# Shaping a minibinder against a TfoX/Sxy family protein

How can a small helical binder suit a surface that is both oily and charged? This site on a TfoX/Sxy family protein mixes methionines, leucines and aromatic rings with lysines, arginines and exposed backbone, so a partner must cover the nonpolar parts without stranding the polar ones.

Target sequence: MAISDEFRDFIAESLAPLGNVGLRRMFSGAGVFQGDLMFGLVADDTLYFKVDEATRGDFEAAGCRQFTYRARGRDNALGFWQVPDTLLDDSDELCRWARLAIDVAFRARAKAQPKGRAKAGVAKPKAEVKATSKPKAKAKPARGK

Starting binder, 83 residues: MSDEEEIEELIEELEKKFGSNFEEILDKIEEVAEKEVKNKAAGEYIKDTIKEAIAFMDEKEALRYILKKFRKMGVFDLRKLLQ

Predicted structure:
């Protein structure tokens, strides 16, 4: 059983203060989204949030486990970790952890975007700089094109 | 006109091309993504998106999720999947 109606409604209500949060039921669970940004998931009435290296320590300290599944003859893991059960009784704190997960998901998507890379004077390369970068003072990296 | 209609048309064309073979369609998606996507973070995001879909979705739902997400991000031209 992937997600009960009761648990879905409870999670949606608990996270409502974040704005624009919805759950989408899937074949074997549900995705938790802000707009089109998936920041959590539910499997077997267990809530998981997206985690990266910056936030992982809080989940580990709380004794939570990473979501894993078996597919294609292998054990696989997603970057989602179980939310501590104590947060389910504290909507304010649950929302605080959810905001961190939303930030993780947002940063992952932003890093993946094909454009909007900053053209810092330190780095790079791209669309505006021509091949005539033979400056004397600073090593300019090869221009990324 | 809608993004959903365009994704459904693409899925239908992929199913015609690959005989409704989900594994072959996934292989094509991975092949084109690896060829077209040079940004390392984008490549990892693509791999994570595919893992998410396979973990929770049936084959049709997974294709919709993957293709909608890739289209929204503009990670590569999805028409290359038909080539």
């Amino acid at each position: 059983m992937a997600i009960s109606d009761e648990f879905r409604d409870f999670i949606a209500e608990s996270l409502a203060p974040l704005g624009n949060v919805g759950l989408r039921r899937m074949f074997s669970g549900a995705g938790v989204f802000q707009g089109d940004l998936m920041f959590g998931l539910v499997a077997d009435d267990t809530l998981y949030f997206k985690v990266d290296e910056a936030t992982r320590g809080d989940f580990e300290a709380a004794g939570c486990r990473q979501f894993t599944y078996r597919a294609r003859g292998r054990d696989n893991a997603l970057g989602f970790w179980q939310v501590p059960d104590t947060l389910l009784d504290d909507s304010d704190e649950l929302c605080r952890w959810a905001r961190l997960a939303i930030d993780v998901a947002f940063r992952a998507r932003a890093k993946a975007q094909p454009k909007g890379r900053a053209k810092a004077g330190v780095a790079k390369p791209k669309a505006e700089v021509k091949a005539t970068s033979k400056p004397k003072a600073k090593a300019k990296p090869a221009r990324g094109k | 006109m809608s993004d959903e209609e365009e994704i459904e048309e693409l899925i239908e064309e992929l199913e015609k091309k690959f005989g409704s073979n989900f594994e072959e369609i996934l292989d094509k998606i991975e092949e084109v993504a690896e060829k077209e996507v040079k940004n390392k973070a984008a490549g990892e995001y693509i791999k994570d998106t595919i893992k998410e879909a396979i973990a929770f979705m049936d084959e049709k739902e997974a294709l919709r999720y993957i293709l909608k997400k890739f289209r929204k991000m503009g990670v590569f031209d999805l028409r290359k999947l038909l080539q």

All structures and effects on binding here are computed estimates, not measurements. Each round alters the working design, the best binder so far. Residues belong to the binder unless marked as the target's.

## Round 1

E6L and F18Y alter helix 1 residues that have no lasting contact with the target. Is the predicted effect on affinity positive, negative or null?

Result: Null, and the working design stays. Neither replacement engages the target, which probably explains the indifference.

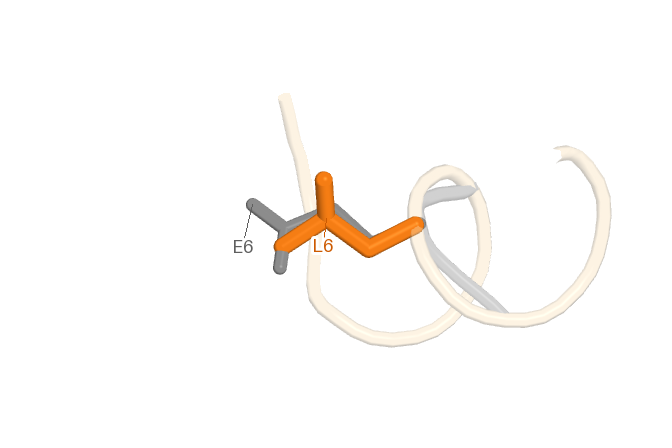
E6L, with the old side chain in gray overlaid on the new in orange; target residues, blue in close-ups, are too distant to appear. These views use one predicted model apiece and draw its polar contacts as dashes; the discussion ignores those that don't recur across predictions.

## Round 2

E23D shortens a helix 2 acid that pairs with target R72. A55F enlarges a helix 3 residue that touches target Y69 and hydrogen-bonds through its backbone to target S28. Is this variant predicted to bind more tightly?

Result: Yes, and both changes are kept. D23 retains the salt bridge, while F55 adds packing against target S28 and F67. The ring plausibly covers surface that alanine leaves open, though neither change is tested alone.

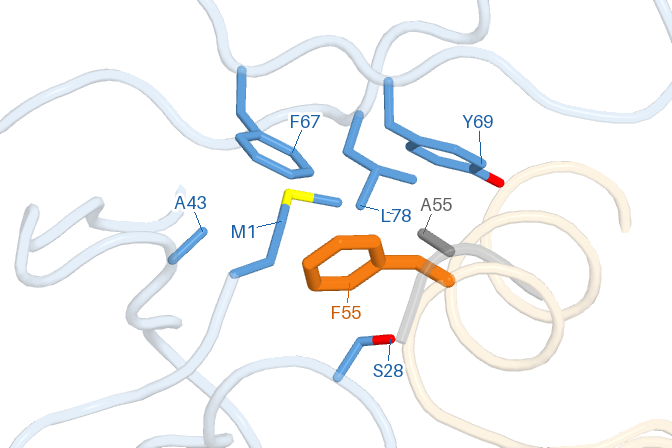
A55F beside target S28, F67 and Y69.

## Round 3

F55A removes that ring from target S28, F67 and Y69, while V75I alters a loop residue grazing target A112 and P114. Does this hurt predicted binding?

Result: Yes, it suffers, and both are dropped. I75 grazes only target P114. A55 keeps its backbone bond but no longer reaches target F67, suggesting that the ring's packing matters.

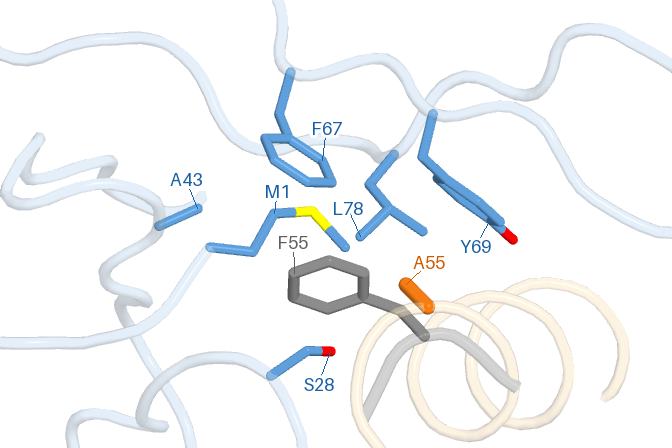
F55A beside target S28, F67 and Y69.

## Round 4

D48E lengthens a helix 3 acid that hardly reaches target K50. V75L revisits the loop near target A112 and P114. Does modelled affinity rise, fall or hold?

Result: It rises, and both changes carry forward. E48 forms a salt bridge with target K50, lies against target L78 and hydrogen-bonds to the backbone of target G79. L75 remains peripheral, so glutamate's extra reach is the likelier explanation.

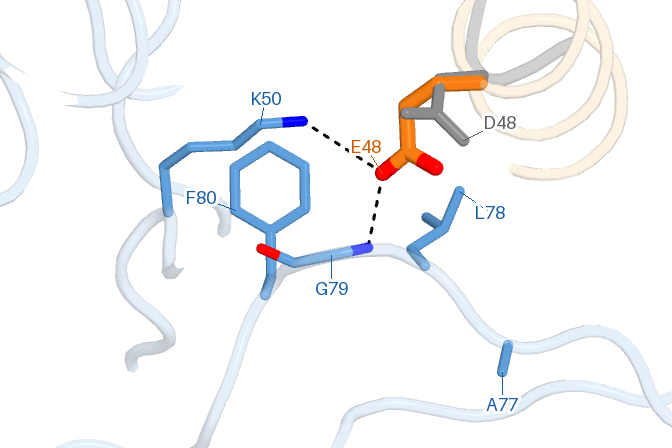
D48E with target K50, L78 and G79.

## Round 5

A41Y enlarges a helix 3 residue resting on target K111. F55L replaces the ring lying against target S28, A43, F67 and Y69. Should we expect tighter binding?

Result: No, predicted binding is weaker, and neither is kept. Y41 still meets target K111, but L55 loses packing with target S28 and A43. Leucine may be too small for this patch.

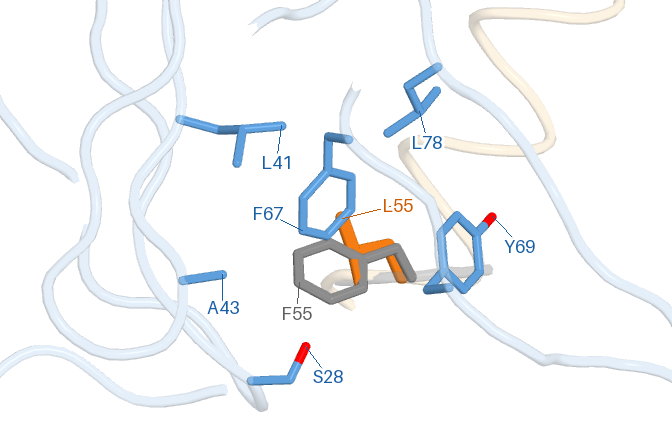
F55L among target S28, A43, F67 and Y69.

## Round 6

A41G, Y45W and E52D all fall in helix 3. A41 touches target K111; Y45 covers target A108, R109 and A112; E52 lies against target M38, L78 and F80. Does computed binding suffer?

Result: Yes, greatly, and all are discarded. G41 and D52 only skim the surface, and W45 retains just target A112. Lost packing is a likely cause, and glycine may also loosen the helix.

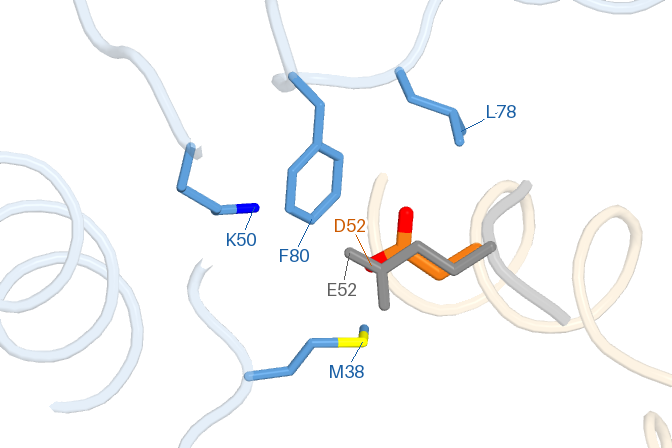
E52D with target M38, K50, L78 and F80.

## Round 7

D23A removes an acid paired with target R72, and E48V replaces the one engaging target K50, L78 and G79. Is the predicted effect positive, negative or null?

Result: Strongly negative, so the working design stands. A23 loses contact, V48 scarcely reaches target K50, and L26 and E30 also let go of target R72. Breaking charge pairs in separate regions probably compounds the cost.

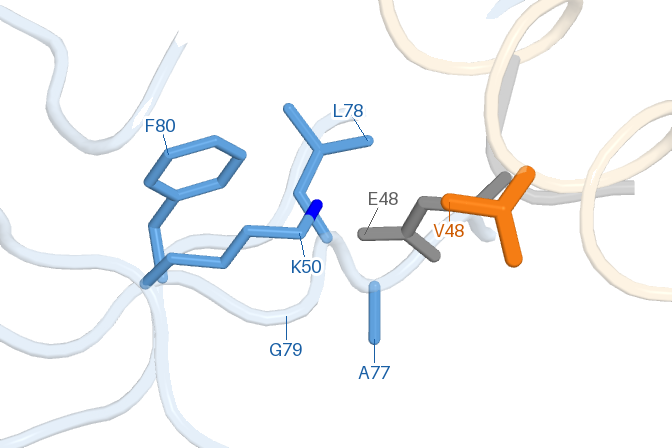
E48V near target K50, L78 and G79.

## Round 8

E30V replaces a helix 2 partner of target R72, while E48T replaces the acid paired with target K50. Is the modelled grip any tighter?

Result: No, it is much weaker, and both are dropped. V30 makes no lasting contact, T48 only brushes target K50, and L26 and D27 disengage from target R72. A short, neutral hydroxyl side chain seems a poor substitute for glutamate.

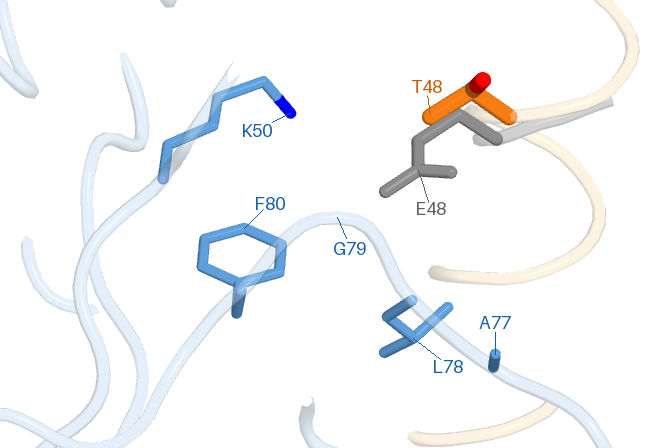
E48T near target K50, L78 and G79.

## Round 9

E48D and F55A restore starting residues where glutamate meets target K50, L78 and G79 and phenylalanine meets target S28, A43, F67 and Y69. Does this harm predicted binding?

Result: Yes, severely, and neither is kept. D48 has no stable contact, and A55 packs only against target Y69. Aspartate preserves the charge, so length appears to matter too, though the missing ring probably shares the blame.

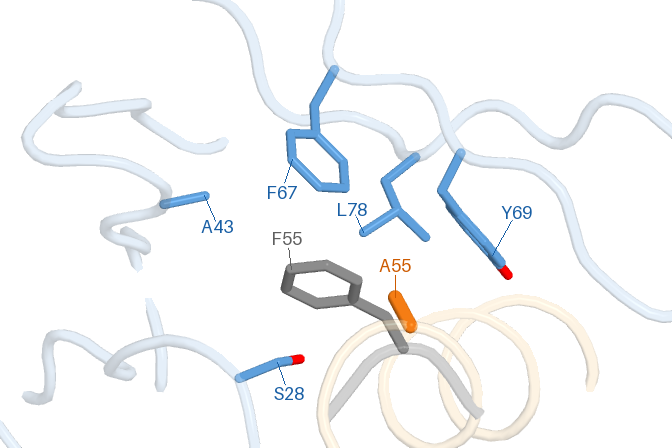
F55A with target S28, A43, F67 and Y69.

## Round 10

Y45L replaces the ring on target A108, R109 and A112. E48R reverses the charge facing target K50, and D58E lengthens a loop residue with no firm contact. Which way, if any, does predicted affinity move?

Result: Down, and all are discarded. E58 reaches target F27, but L45 keeps only target A112 and R48 puts a positive charge beside target K50. Repulsion and reduced packing could both contribute.

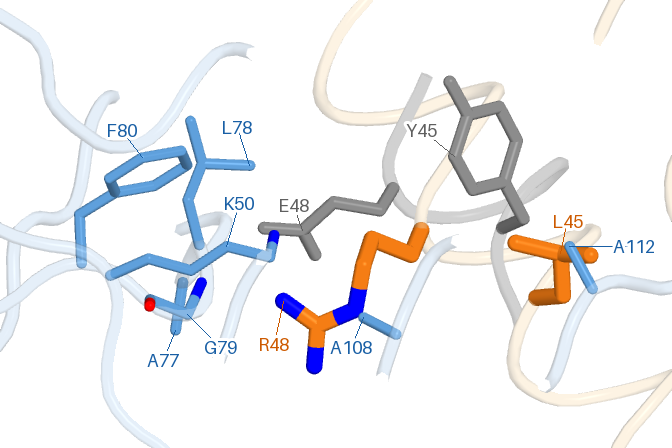
E48R and Y45L with target K50, L78, A108 and A112.

## Round 11

Y45F removes the hydroxyl from the ring on target A108, R109 and A112, while D58I makes the unengaged loop residue nonpolar. Is tighter binding predicted?

Result: No, it is essentially unchanged, and the working design stays. F45 keeps the same partners, suggesting that the hydroxyl is dispensable. I58 meets target F27 without evident benefit.

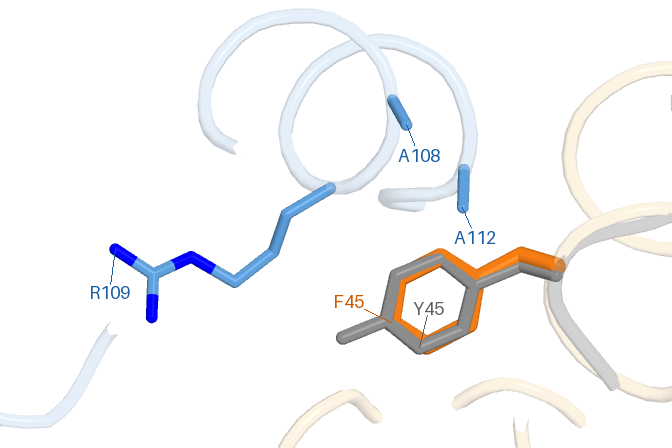
Y45F against target A108, R109 and A112.

## Round 12

L26R replaces a helix 2 leucine resting on target R72. E52D shortens the acid lying across target M38, L78 and F80. Is there a cost to modelled binding?

Result: Yes, a large one, and both are dropped. R26 sits near target R72, whose salt bridges to D27 and E30 disappear, plausibly through repulsion. D52 makes only glancing contacts, as in round 6.

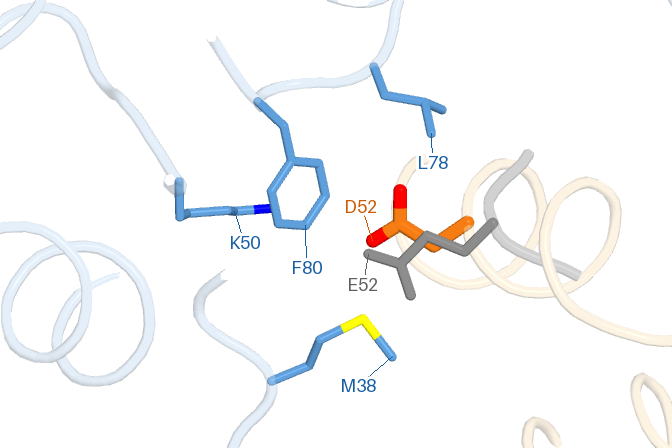
E52D beside target M38, K50, L78 and F80.

## Round 13

E48M removes the charge facing target K50, and E61P alters a helix 4 residue with no lasting contact. F56Y adds a hydroxyl to a helix 3 ring nestled among target M26, G29, A30, M38 and L41. Is the computed effect on affinity positive, negative or null?

Result: Strongly negative, and none is kept. M48 retains only target L78. Y56 loses target G29 and A30 and a backbone bond to target S28. The pocket may dislike a hydroxyl, but the lost salt bridge and a helical proline are also suspects.

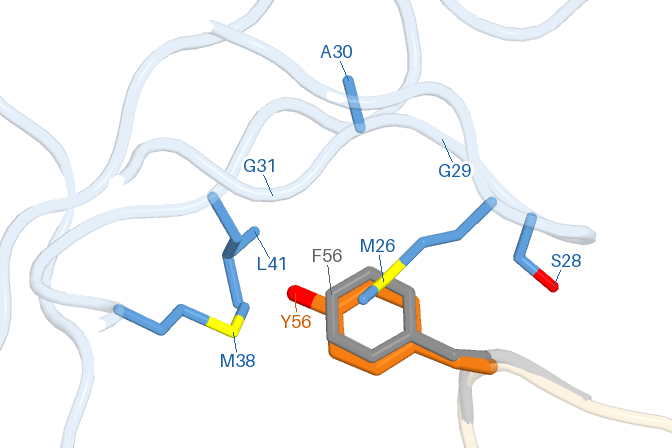
F56Y among target M26, S28, A30, M38 and L41.

## Round 14

E48L puts a nonpolar side chain where glutamate engages target K50, L78 and G79. M57A trims a loop residue grazing target M26 and F27. Does the variant bind more tightly in the model?

Result: No, far more weakly, and both are discarded. L48 has no lasting contact, A57 just brushes target F27, and K51 loses target A77 and L78. Hydrophobicity apparently cannot replace glutamate's polar bonds.

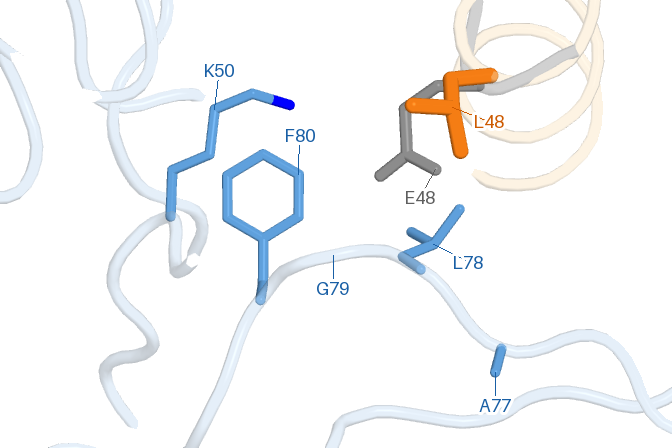
E48L near target K50, A77, L78 and G79.

## Round 15

F56I replaces the pocket phenylalanine, whose backbone bonds to target F27 and S28. M73Y alters a helix 4 residue touching target A112 and Q113. Does predicted binding suffer?

Result: Yes, and the working design stands. Y73 gains hydrogen bonds to target D36 and R109, but I56 loses target L41 and those backbone bonds. A branched side chain may seat the end of helix 3 less well than a flat ring.

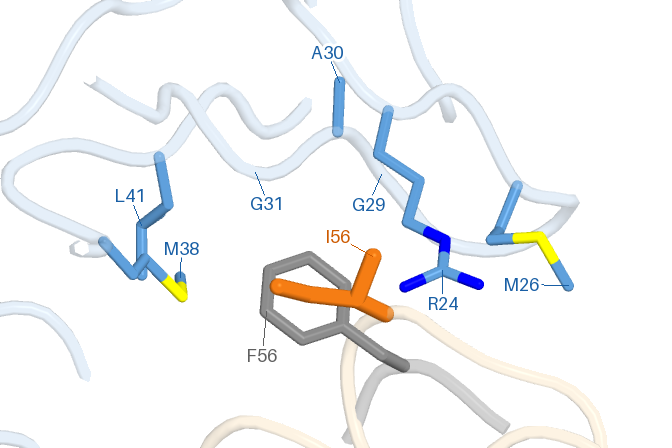
F56I among target M26, G31, M38 and L41.

## Round 16

L26V shortens the residue against target R72, A42T adds a hydroxyl to a helix 3 residue on target A112, and D58K reverses an unengaged loop charge. Does expected affinity rise, fall or hold?

Result: It rises, and all three join the working design. V26 keeps its contact, T42 adds a hydrogen bond to the backbone of target A112, and K58 rests on target F27. The new bond is an attractive explanation, but no variant isolates it.

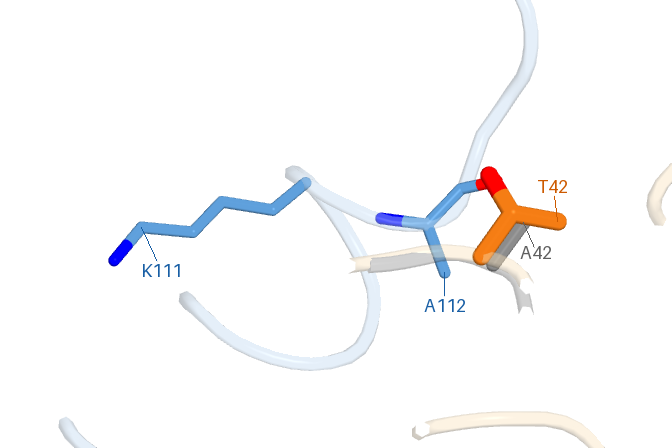
A42T beside target K111 and A112.

## Round 17

K51N shortens a helix 3 lysine that lies on target L78 and hydrogen-bonds to target Y69 and A77. M73D replaces a methionine now against target R109. Is binding predicted to tighten?

Result: No, it weakens greatly, and neither is kept. N51 retains only its backbone bond to target Y69. D73 skims target Q113, P114 and R117 without forming a salt bridge. Both side chains may lack the necessary reach.

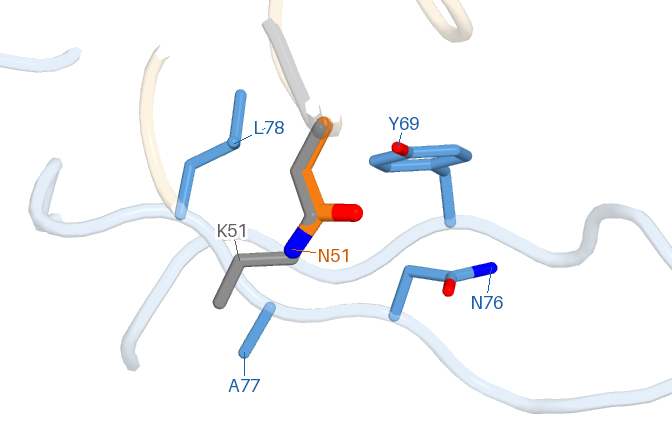
K51N with target Y69, A77 and L78.

## Round 18

L10I alters a helix 1 residue with no firm contact, K51N again replaces the lysine on target A77 and L78, and I54V trims a residue grazing target Y69, A71 and R72. Does this hurt modelled binding?

Result: Yes, and all are dropped. I10 stays unengaged, N51 again keeps only its backbone bond, and V54 slips away from target R72, as do D23's polar bonds. The repeated loss suggests that lysine's length is useful.

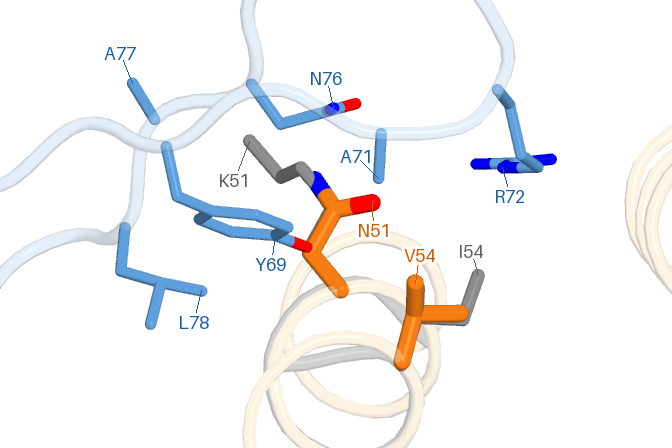
K51N and I54V with target Y69, A71, R72, A77 and L78.

## Round 19

M57Y replaces a loop residue brushing target F27, and R71I alters a helix 4 residue without stable contact. Is the predicted effect positive, negative or null?

Result: Null, so neither is adopted. Y57 settles against target M26 and I71 stays unengaged, while E52 loses target K50 and F80. Gains and losses may cancel.

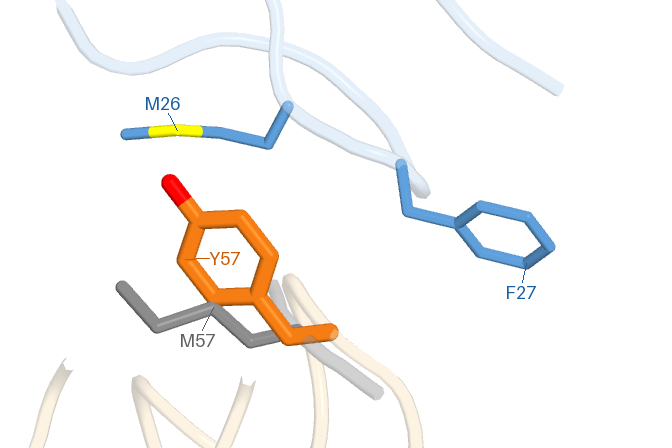
M57Y beside target M26 and F27.

## What this target wants

The best design comes from round 16 and carries E23D, L26V, A42T, D48E, A55F, D58K and V75L. It is predicted to bind far better than the start, with a confidently modelled interface.

Final binder: MSDEEEIEELIEELEKKFGSNFDEIVDKIEEVAEKEVKNKATGEYIKETIKEAIFFMKEKEALRYILKKFRKMGLFDLRKLLQ

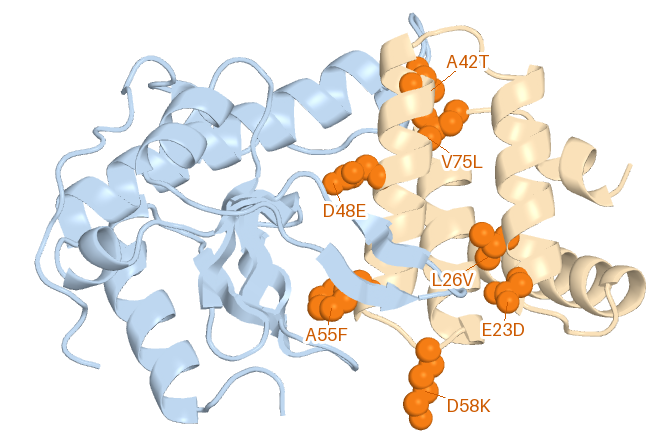
The final complex, with the target pale blue, the binder pale orange and side chains that differ from the start as orange spheres.

The predictions favor an interface carried by helix 3. Phenylalanine suits position 55, against target S28, F67 and Y69, and position 56, among target M26, M38 and L41, where the binder's backbone also bonds to the target's. Long charged side chains suit the middle: E48 and E52 pair with target K50, K51 reaches the backbone of target A77, and all lie against target L78. Tyrosine or phenylalanine serves at 45, and threonine fits at 42, both beside target A112.

On helix 2, the predictions favor acids at 23, 27 and 30 around target R72, with a nonpolar residue at 26. They disfavor positive charges at 26 or 48, shorter side chains at 48, 51, 52 or 55, neutral residues at 48, and tyrosine or isoleucine at 56. Because the changes come in groups, each of these preferences remains an inference.